# Tuning a minibinder against a DUF7344 protein

Our target was a DUF7344 domain-containing protein from Haloferacales, possibly just one domain of it.

Target sequence: MEQQTNSVTTSTALELLKNPCRKALLQQLILVEQQPVHLDHLIGLLPDGNSPEAQAQLKTELHHIHLPKLADADVIAYNQTDETISYRSTRKIEKLIDFIDTSL

Starting binder: NLLLKEIESFLSKDIDIFIYEIRKNGKSKEKVKKILKRVGKGYPKIVDFLVDLLEEDEGDIDAEEIKKIFYDLYEVFKN

Here is the predicted structure of the unmutated complex.
Amino acid sequence: MEQQTNSVTTSTALELLKNPCRKALLQQLILVEQQPVHLDHLIGLLPDGNSPEAQAQLKTELHHIHLPKLADADVIAYNQTDETISYRSTRKIEKLIDFIDTSL
Amino acid sequence: NLLLKEIESFLSKDIDIFIYEIRKNGKSKEKVKKILKRVGKGYPKIVDFLVDLLEEDEGDIDAEEIKKIFYDLYEVFKN
């Protein structure tokens, strides 16, 4: 397979996932079959987006804080013009999320 | 949650002796893994998982970084 595989350290992966918003975002991104996916669609899947005010606040935090952090680690590709996001396959993130999901 | 209880117990009871052992015996991944297995033998799920994660990382790990990893792991599971 000639596809890129992203590699992050355990410390970086945990830093990204310890914020509940980033964790929920990544949990949804890994499940979405059609990518790139629009930011507004992702916000609708997140548990914190239960009112227009909450969605607007969440979008602001994602745009200014979380999407830059995830893009800097090469875990996502964010197209600002289209407001679309693509997940970059990251083994360490997927192992952590799988462990979280199967430990309940 | 049993797993979260394991993490809380390790952080409250054993983290300080673990960090002390890392500082005394050096910071190679092999030594960190051995110390973790010994000090964390009451917490096999978390220990086995963390050992697997660290195996894939390049380079050695110091006491400050491993301490941060444990607290970050707690935050990840706590939500």

Every structure and every effect on binding you'll hear about was computed from a predicted interface, not measured.

## The end of binder helix 4

Trial 1 made two replacements, N1S and V76A. The binder's Asn1 grazed the target's Ser103 and Leu104, while Val76 lay against the target's Leu14, Leu17, Lys18 and Ile100. Of the starting design and the variant, the better predicted binder was the variant, which became the running best. Ser1 changed little. Ala76 kept only the target's Leu17 and a backbone hydrogen bond to Lys23, so perhaps a smaller side chain let the helix settle more comfortably.

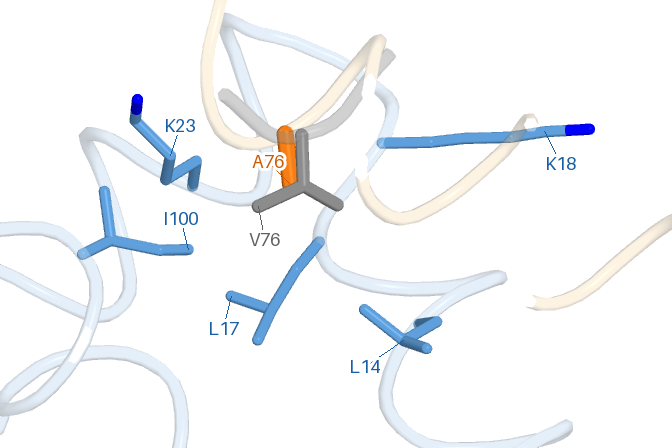
V76A near the target's Leu14, Leu17, Lys18, Lys23 and Ile100, with the old side chain gray, the new one orange and target residues blue. Throughout, dashed lines are the polar contacts of just the one model drawn; only those that persist from model to model count as bonds in the text.

Trial 2 tried S1G, E65T, K68R and F77Y. Ser1 brushed the target's Ser103 and Leu104, Glu65 met its Ser11, Lys68 paired with its Glu15, and Phe77 covered its Phe99, Ile100 and Ser103. Binding-wise, the variant was predicted to be badly impaired. Arg68 had no lasting partner and Thr65 hardly reached the target, although Tyr77 added hydrogen bonds to the target's Phe99 backbone and Ser103. Those bonds may not have repaid the cost of burying a hydroxyl.

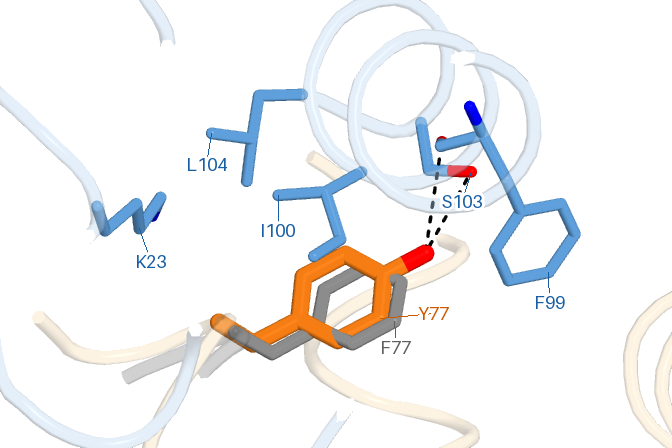
F77Y beside the target's Phe99, Ile100, Ser103 and Leu104.

Trial 3 combined L3A, L54I, D72N and F77M. Leu3 and Phe77 both touched the target's Phe99 and Ser103, and Leu54 skimmed its Thr10. Asp72 formed a salt bridge with the target's Lys18 but sat near its Glu15. The computed binding call was a gain, and all four replacements entered the running best. Asn72 now hydrogen-bonded to the target's Glu15, while Ala3 and Met77 kept only its Phe99. Removing repulsion between two acids plausibly helped, even with the salt bridges of binder positions 68 and 72 gone, but no replacement was tested alone.

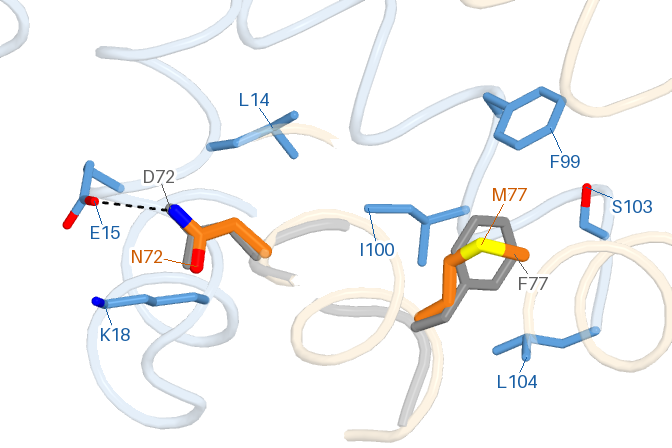
D72N and F77M with the target's Leu14, Glu15, Lys18 and Phe99.

## Binder helix 3 and the target's Phe99

Trial 4 brought F49Y and L53F. Phe49 rested on the target's Leu96 and Phe99. Leu53 touched its Thr10, Lys95 and Leu96, with backbone hydrogen bonds to Thr10 and Lys92. Of the two designs, the running best was the better predicted binder. Phe53 reached more residues, but Tyr49 left the target's Leu96, and the binder's Ile46 and Met77 came off its Phe99. The extra bulk probably displaced neighbouring contacts.

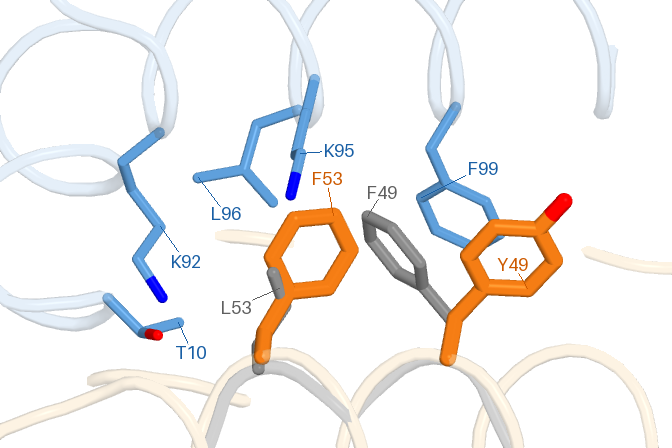
L53F and F49Y among the target's Thr10, Lys92, Lys95, Leu96 and Phe99.

In trial 5 we had I46T and D52G. Ile46 leaned on the target's Phe99, and Asp52 paired with its Lys95. The variant's predicted binding was impaired. Thr46 still touched the ring, but Gly52 offered the lysine nothing. A less oily contact, a missing polar partner or a helix loosened by glycine could each have contributed.

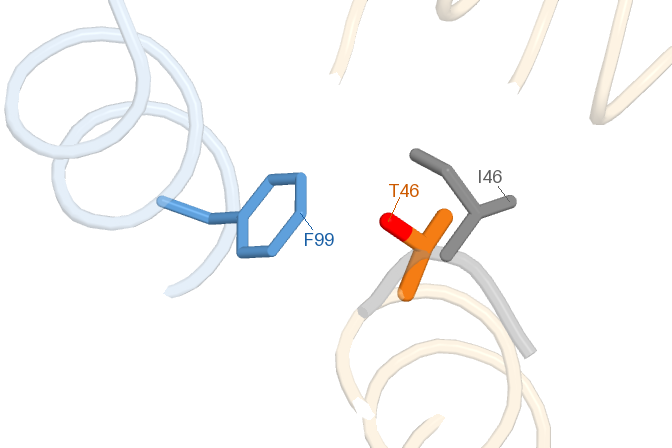
I46T next to the target's Phe99.

Trial 6 made F49L, L53P, E56D and E65A. Phe49 and Leu53 shared the target's Leu96, Glu56 bridged its Arg91, Lys92 and Lys95, and Glu65 met its Ser11. The modelled call was a large loss. Leu49 kept its contacts, but Pro53 lost the target's Lys95 and Leu96, and Asp56 paired only with Lys92. Proline likely distorted the helix, while aspartate seemed too short to span the basic patch.

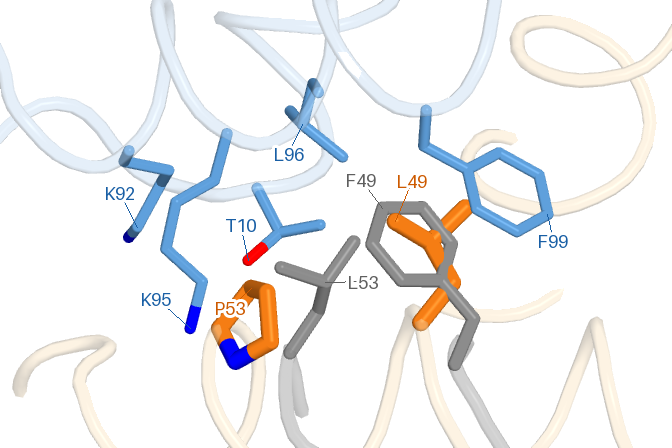
L53P and F49L facing the target's Thr10, Lys92, Lys95, Leu96 and Phe99.

## Around the target's Ser11, Leu14 and Lys18

Trial 7 introduced I54S, K68G, N72G and L73R. Ile54 lightly touched the target's Thr10, and Lys68 its Ser11 and Glu15. Asn72 and Leu73 both lay on its Leu14. Of the two designs, the running best was predicted to bind far better. The variant could not be placed reliably, so we can only infer a cause: a charge on a hydrophobic patch, perhaps, or two glycines in one helix.

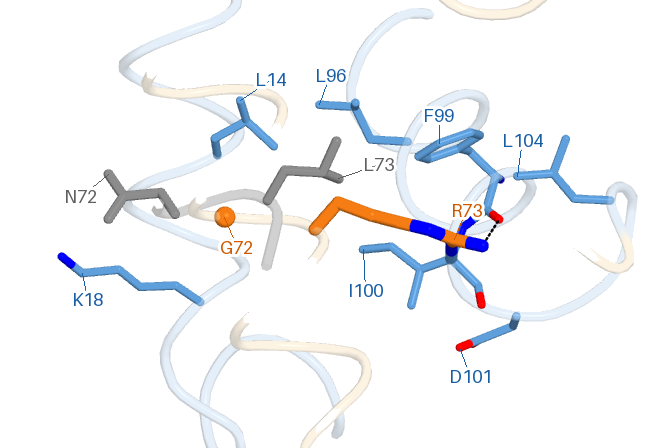
L73R and N72G near the target's Leu14, Lys18, Leu96, Phe99 and Ile100.

Trial 8 tested S1Y, F49L, E65S and A76I. Ser1 touched the target's Leu104, Phe49 its Leu96 and Phe99, Glu65 its Ser11, and Ala76 its Leu17. Predicted binding was severely impaired. Ile76 regained the side-chain contacts valine once had, but lacked the backbone bond to the target's Lys23, and the binder's Leu53 lost both its backbone bonds. Added bulk may have tilted the binder.

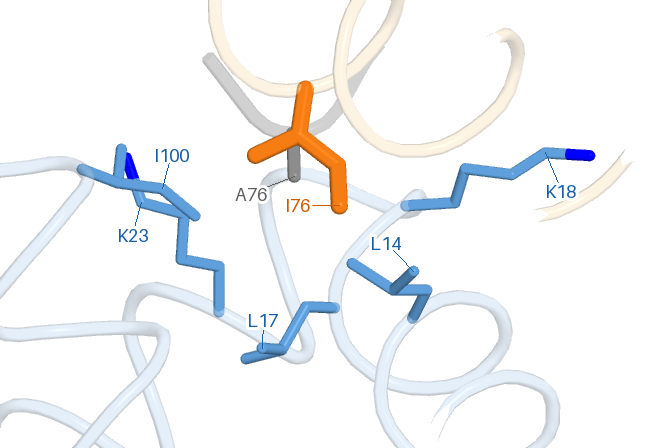
A76I among the target's Leu14, Leu17, Lys18, Lys23 and Ile100.

Trial 9 involved F49L, I69N, E75W and A76D. Phe49 and Ala76 sat as before, Ile69 covered the target's Thr10, Ser11 and Leu14, and Glu75 grazed its Lys18. The computed call was a heavy loss. Asn69 hydrogen-bonded to the target's Ser11 and Asp76 paired with its Lys23, but they gave up Thr10 and Leu17, and Trp75 found no partner. Polar groups were probably poor substitutes at these nonpolar contacts.

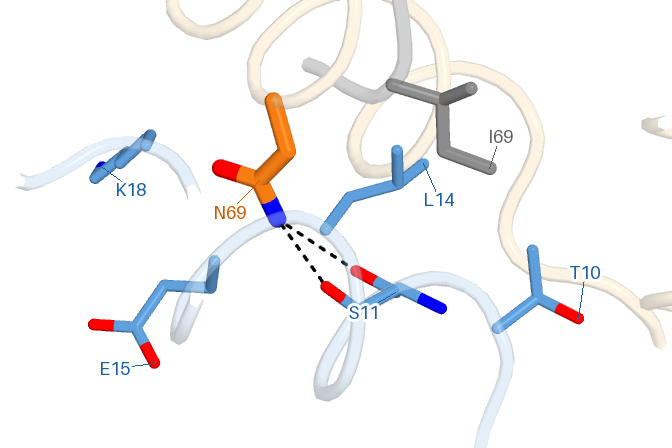
I69N with the target's Thr10, Ser11, Leu14, Glu15 and Lys18.

Trial 10 made F49W, D52E, E65A and E75L. The old residues touched, in order, the target's Leu96 and Phe99, Lys95, Ser11, and, faintly, Lys18. The better predicted binder of the two was the running best. Trp49 kept both partners and Leu75 settled against the target's Lys18, but Glu52 lost the salt bridge and Ala65 lost contact. The thinner polar rim may have been the cost.

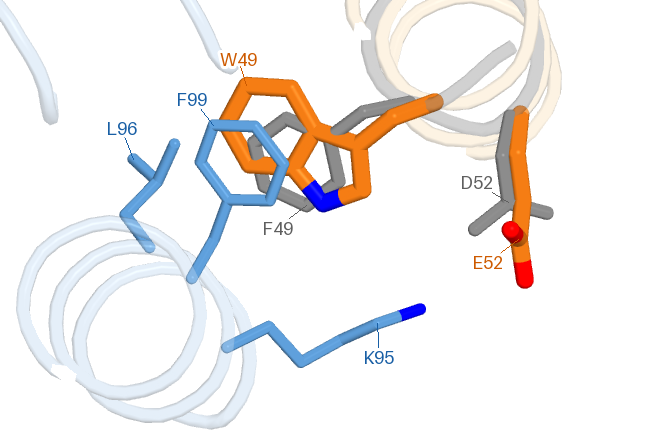
F49W and D52E beside the target's Lys95, Leu96 and Phe99.

## Helix 3, its loop and the target's Thr10

Trial 11 paired A3S with L53A. Ala3 touched the target's Phe99, and Leu53 sat between its Thr10, Lys95 and Leu96. Binding-wise, the variant was modelled as impaired. Ser3 left the ring, and Ala53 kept only the target's Thr10, without either backbone bond. Alanine was likely too small to fill that space.

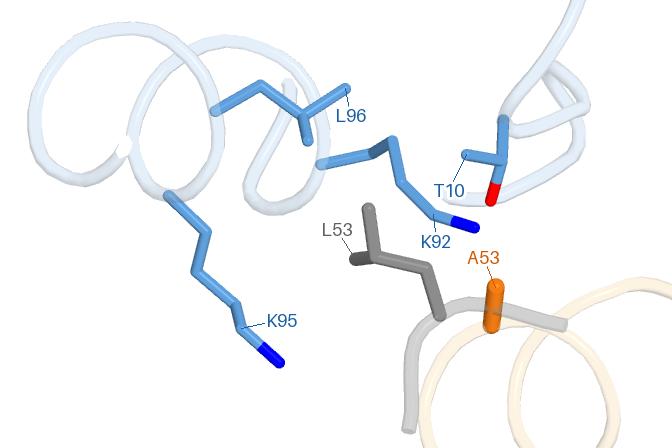
L53A amid the target's Thr10, Lys92, Lys95 and Leu96.

Trial 12 carried F49P, E56L, D57E and E75T. Phe49 lay on the target's Leu96 and Phe99, Glu56 held three salt bridges, and Glu75 brushed its Lys18. Asp57 touched the target's Thr9, bonded to both backbone and side chain of Thr10, and paired with Lys92. The predicted call was a large loss. Leu56 could make no salt bridges, and Glu57 kept just a hydrogen bond to the target's Thr10. That network apparently depended on both charge and length, though Pro49 may also have bent the helix.

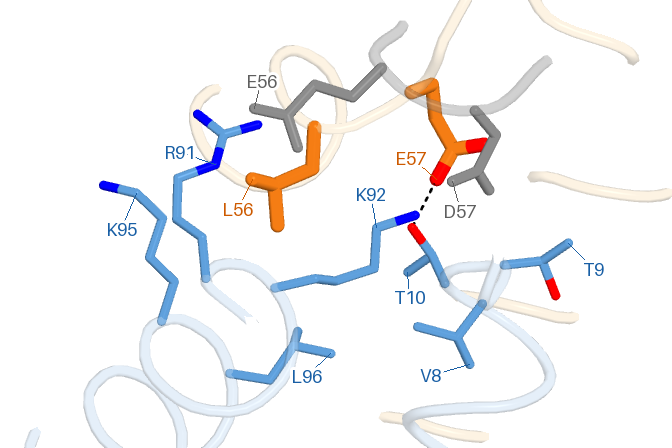
E56L and D57E near the target's Thr9, Thr10, Arg91, Lys92 and Lys95.

Trial 13 tried D57Y and A76S. Asp57 gripped the target's Thr10 and Lys92, while Ala76 met its Leu17 and Lys23. Of the two designs, the running best was expected to bind much better. Ser76 kept its contacts and added others, but Tyr57 made none that lasted, and the binder's Leu53 came away from the target's Thr10. That made the missing aspartate the likelier cause.

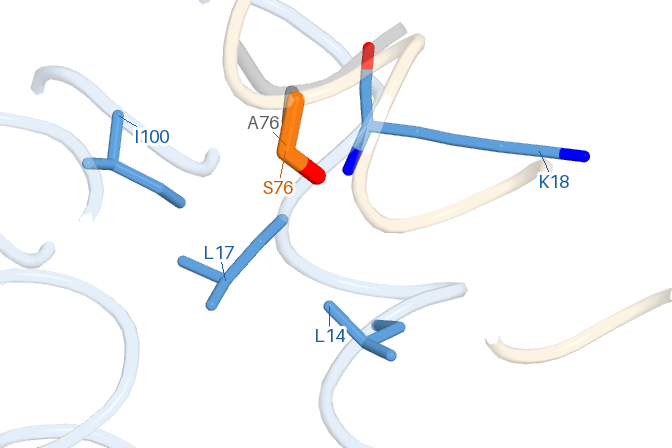
A76S with the target's Leu14, Leu17, Lys18 and Ile100.

Trial 14 combined F49L, L53I, K68P and M77F. Phe49 and Leu53 flanked the target's Leu96, Lys68 skimmed its Ser11 and Glu15, and Met77 touched its Phe99. Computed binding was impaired. Phe77 spread over more of the target, but Pro68 made no contact, and both Ile53 and the binder's Glu56 lacked bonds to the target's Lys92. Those losses, or proline within helix 4, could explain it.

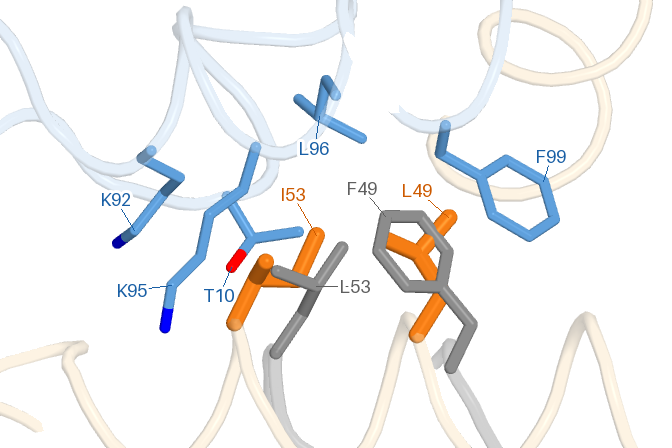
L53I and F49L against the target's Thr10, Lys92, Lys95, Leu96 and Phe99.

## Across helices 3 and 4

Trial 15 made D52E and A76P. Asp52 paired with the target's Lys95, and Ala76 touched its Leu17 and bonded to Lys23. The modelled call was a steep loss. Glu52 kept the salt bridge this time, whereas Pro76 traded both partners for the target's Lys18, and the binder's Met77 left its Phe99. Proline probably disturbed the end of the helix.

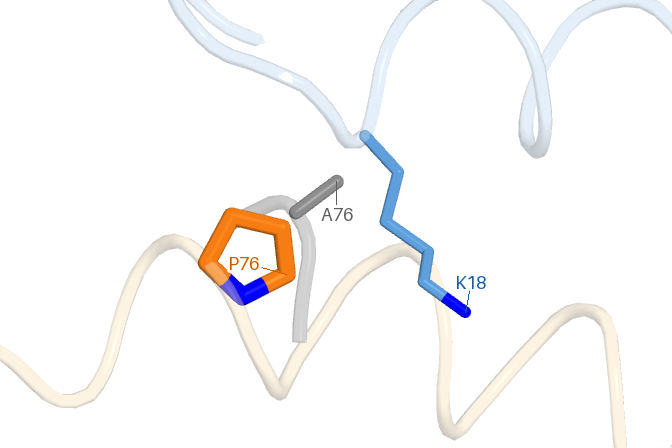
A76P by the target's Lys18, with the old binder laid onto the new pose.

Trial 16 brought L53Y, D57H, I69L and A76Q. Leu53, Asp57 and Ile69 all converged on the target's Thr10, and Ala76 lay against its Leu17. The running best was by far the better predicted binder. No dependable arrangement emerged for the variant, perhaps because every residue in that Thr10 trio had changed at once.

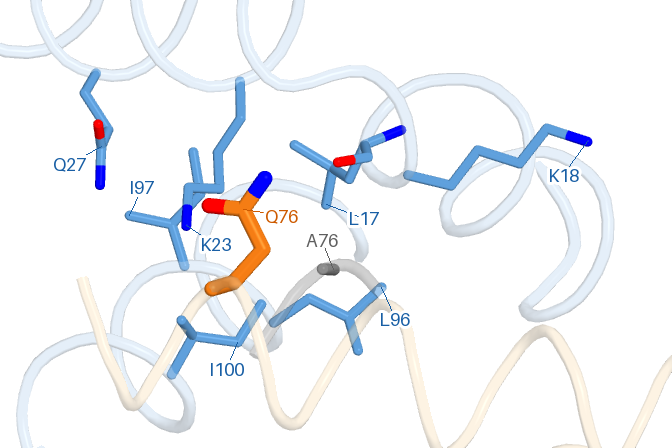
A76Q near the target's Leu17, Lys18, Lys23 and Ile100, with the variant laid onto the earlier design's pose.

Trial 17 tested I69L and E75K. Ile69 covered the target's Thr10, Ser11 and Leu14, and Glu75 just reached its Lys18. The variant's predicted binding was impaired. Leu69 kept the same partners, while Lys75 brought a positive charge up to the target's Lys18. Repulsion was a plausible reason, though leucine's different shape may also have mattered.

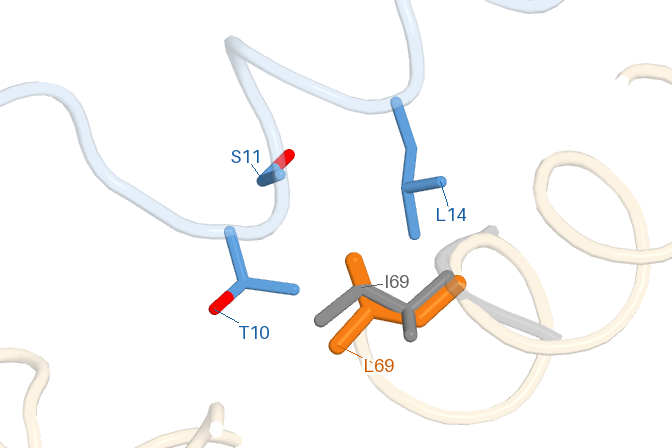
I69L over the target's Thr10, Ser11 and Leu14.

Trial 18 made F49L, D52T, L53T and E75L. Phe49 touched the target's Leu96 and Phe99, Asp52 its Lys95, Leu53 its Thr10, Lys95 and Leu96, and Glu75, lightly, its Lys18. The computed call was essentially no change, so the running best stayed. Leu49 kept both partners, and Thr52 hydrogen-bonded to the target's Lys95. Thr53 left the target's Leu96 but preserved both backbone bonds and added a bond to Thr10. The new hydrogen bonds may have offset what was lost.

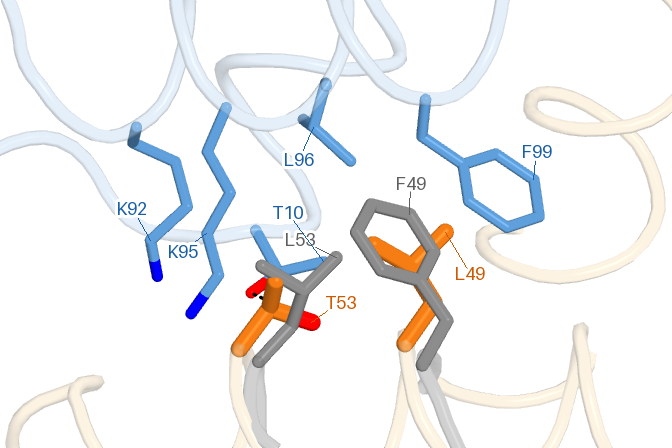
L53T and F49L with the target's Thr10, Lys92, Lys95, Leu96 and Phe99.

Trial 19 introduced K5S, N72E, A76K and M77L. Lys5 had no regular partner, Asn72 bonded to the target's Glu15, Ala76 met its Leu17 and Lys23, and Met77 touched its Phe99. Of the two designs, the running best was predicted to bind far better. The variant's position was too uncertain to read contacts from, but Glu72 near the target's Glu15, and Lys76 near its lysines, could both have been repelled.

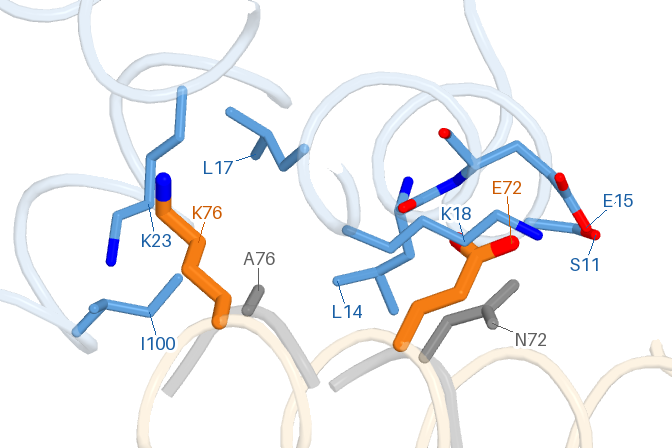
A76K and N72E near the target's Glu15, Leu17, Lys18 and Lys23, with the variant laid onto the earlier design's pose.

## What this target wants

The overall best came from trial 3 and carried N1S, L3A, L54I, D72N, V76A and F77M. It was predicted to bind far better than the start, with a confidently modelled interface.

Final binder: SLALKEIESFLSKDIDIFIYEIRKNGKSKEKVKKILKRVGKGYPKIVDFLVDLIEEDEGDIDAEEIKKIFYNLYEAMKN

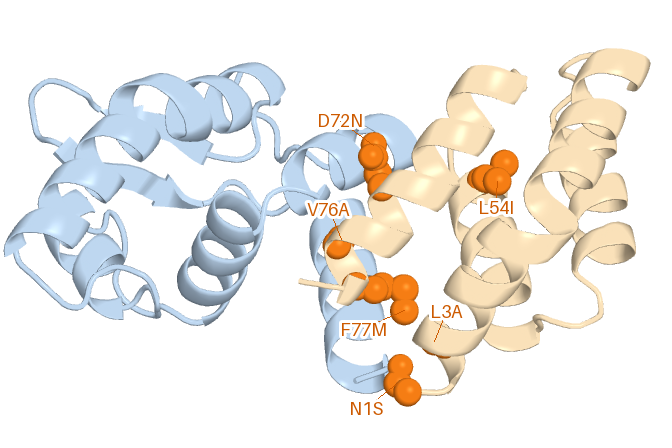
The whole final complex, with the target pale blue, the binder pale orange and side chains that differ from the start as orange spheres.

Since replacements always came in groups, take these preferences as inferences. Around the target's Thr10 and its basic Arg91, Lys92 and Lys95, the predictions favored the binder's Asp57 and Glu56, with a polar partner for Lys95 at position 52. At binder position 53 they favored leucine, or threonine in one combination, each keeping both backbone bonds.

Over the target's Leu14, Leu96 and Phe99, they favored nonpolar binder residues: Ile46, phenylalanine or leucine at 49, Ile69, Leu73 and Met77. They also favored neutral Asn72 beside the target's Glu15, and small Ala76 against its Leu17.

The predictions went against proline or glycine in the contacting helices, like charges facing each other, and extra bulk at binder positions 53 and 76. More contacts alone did not make a better predicted binder.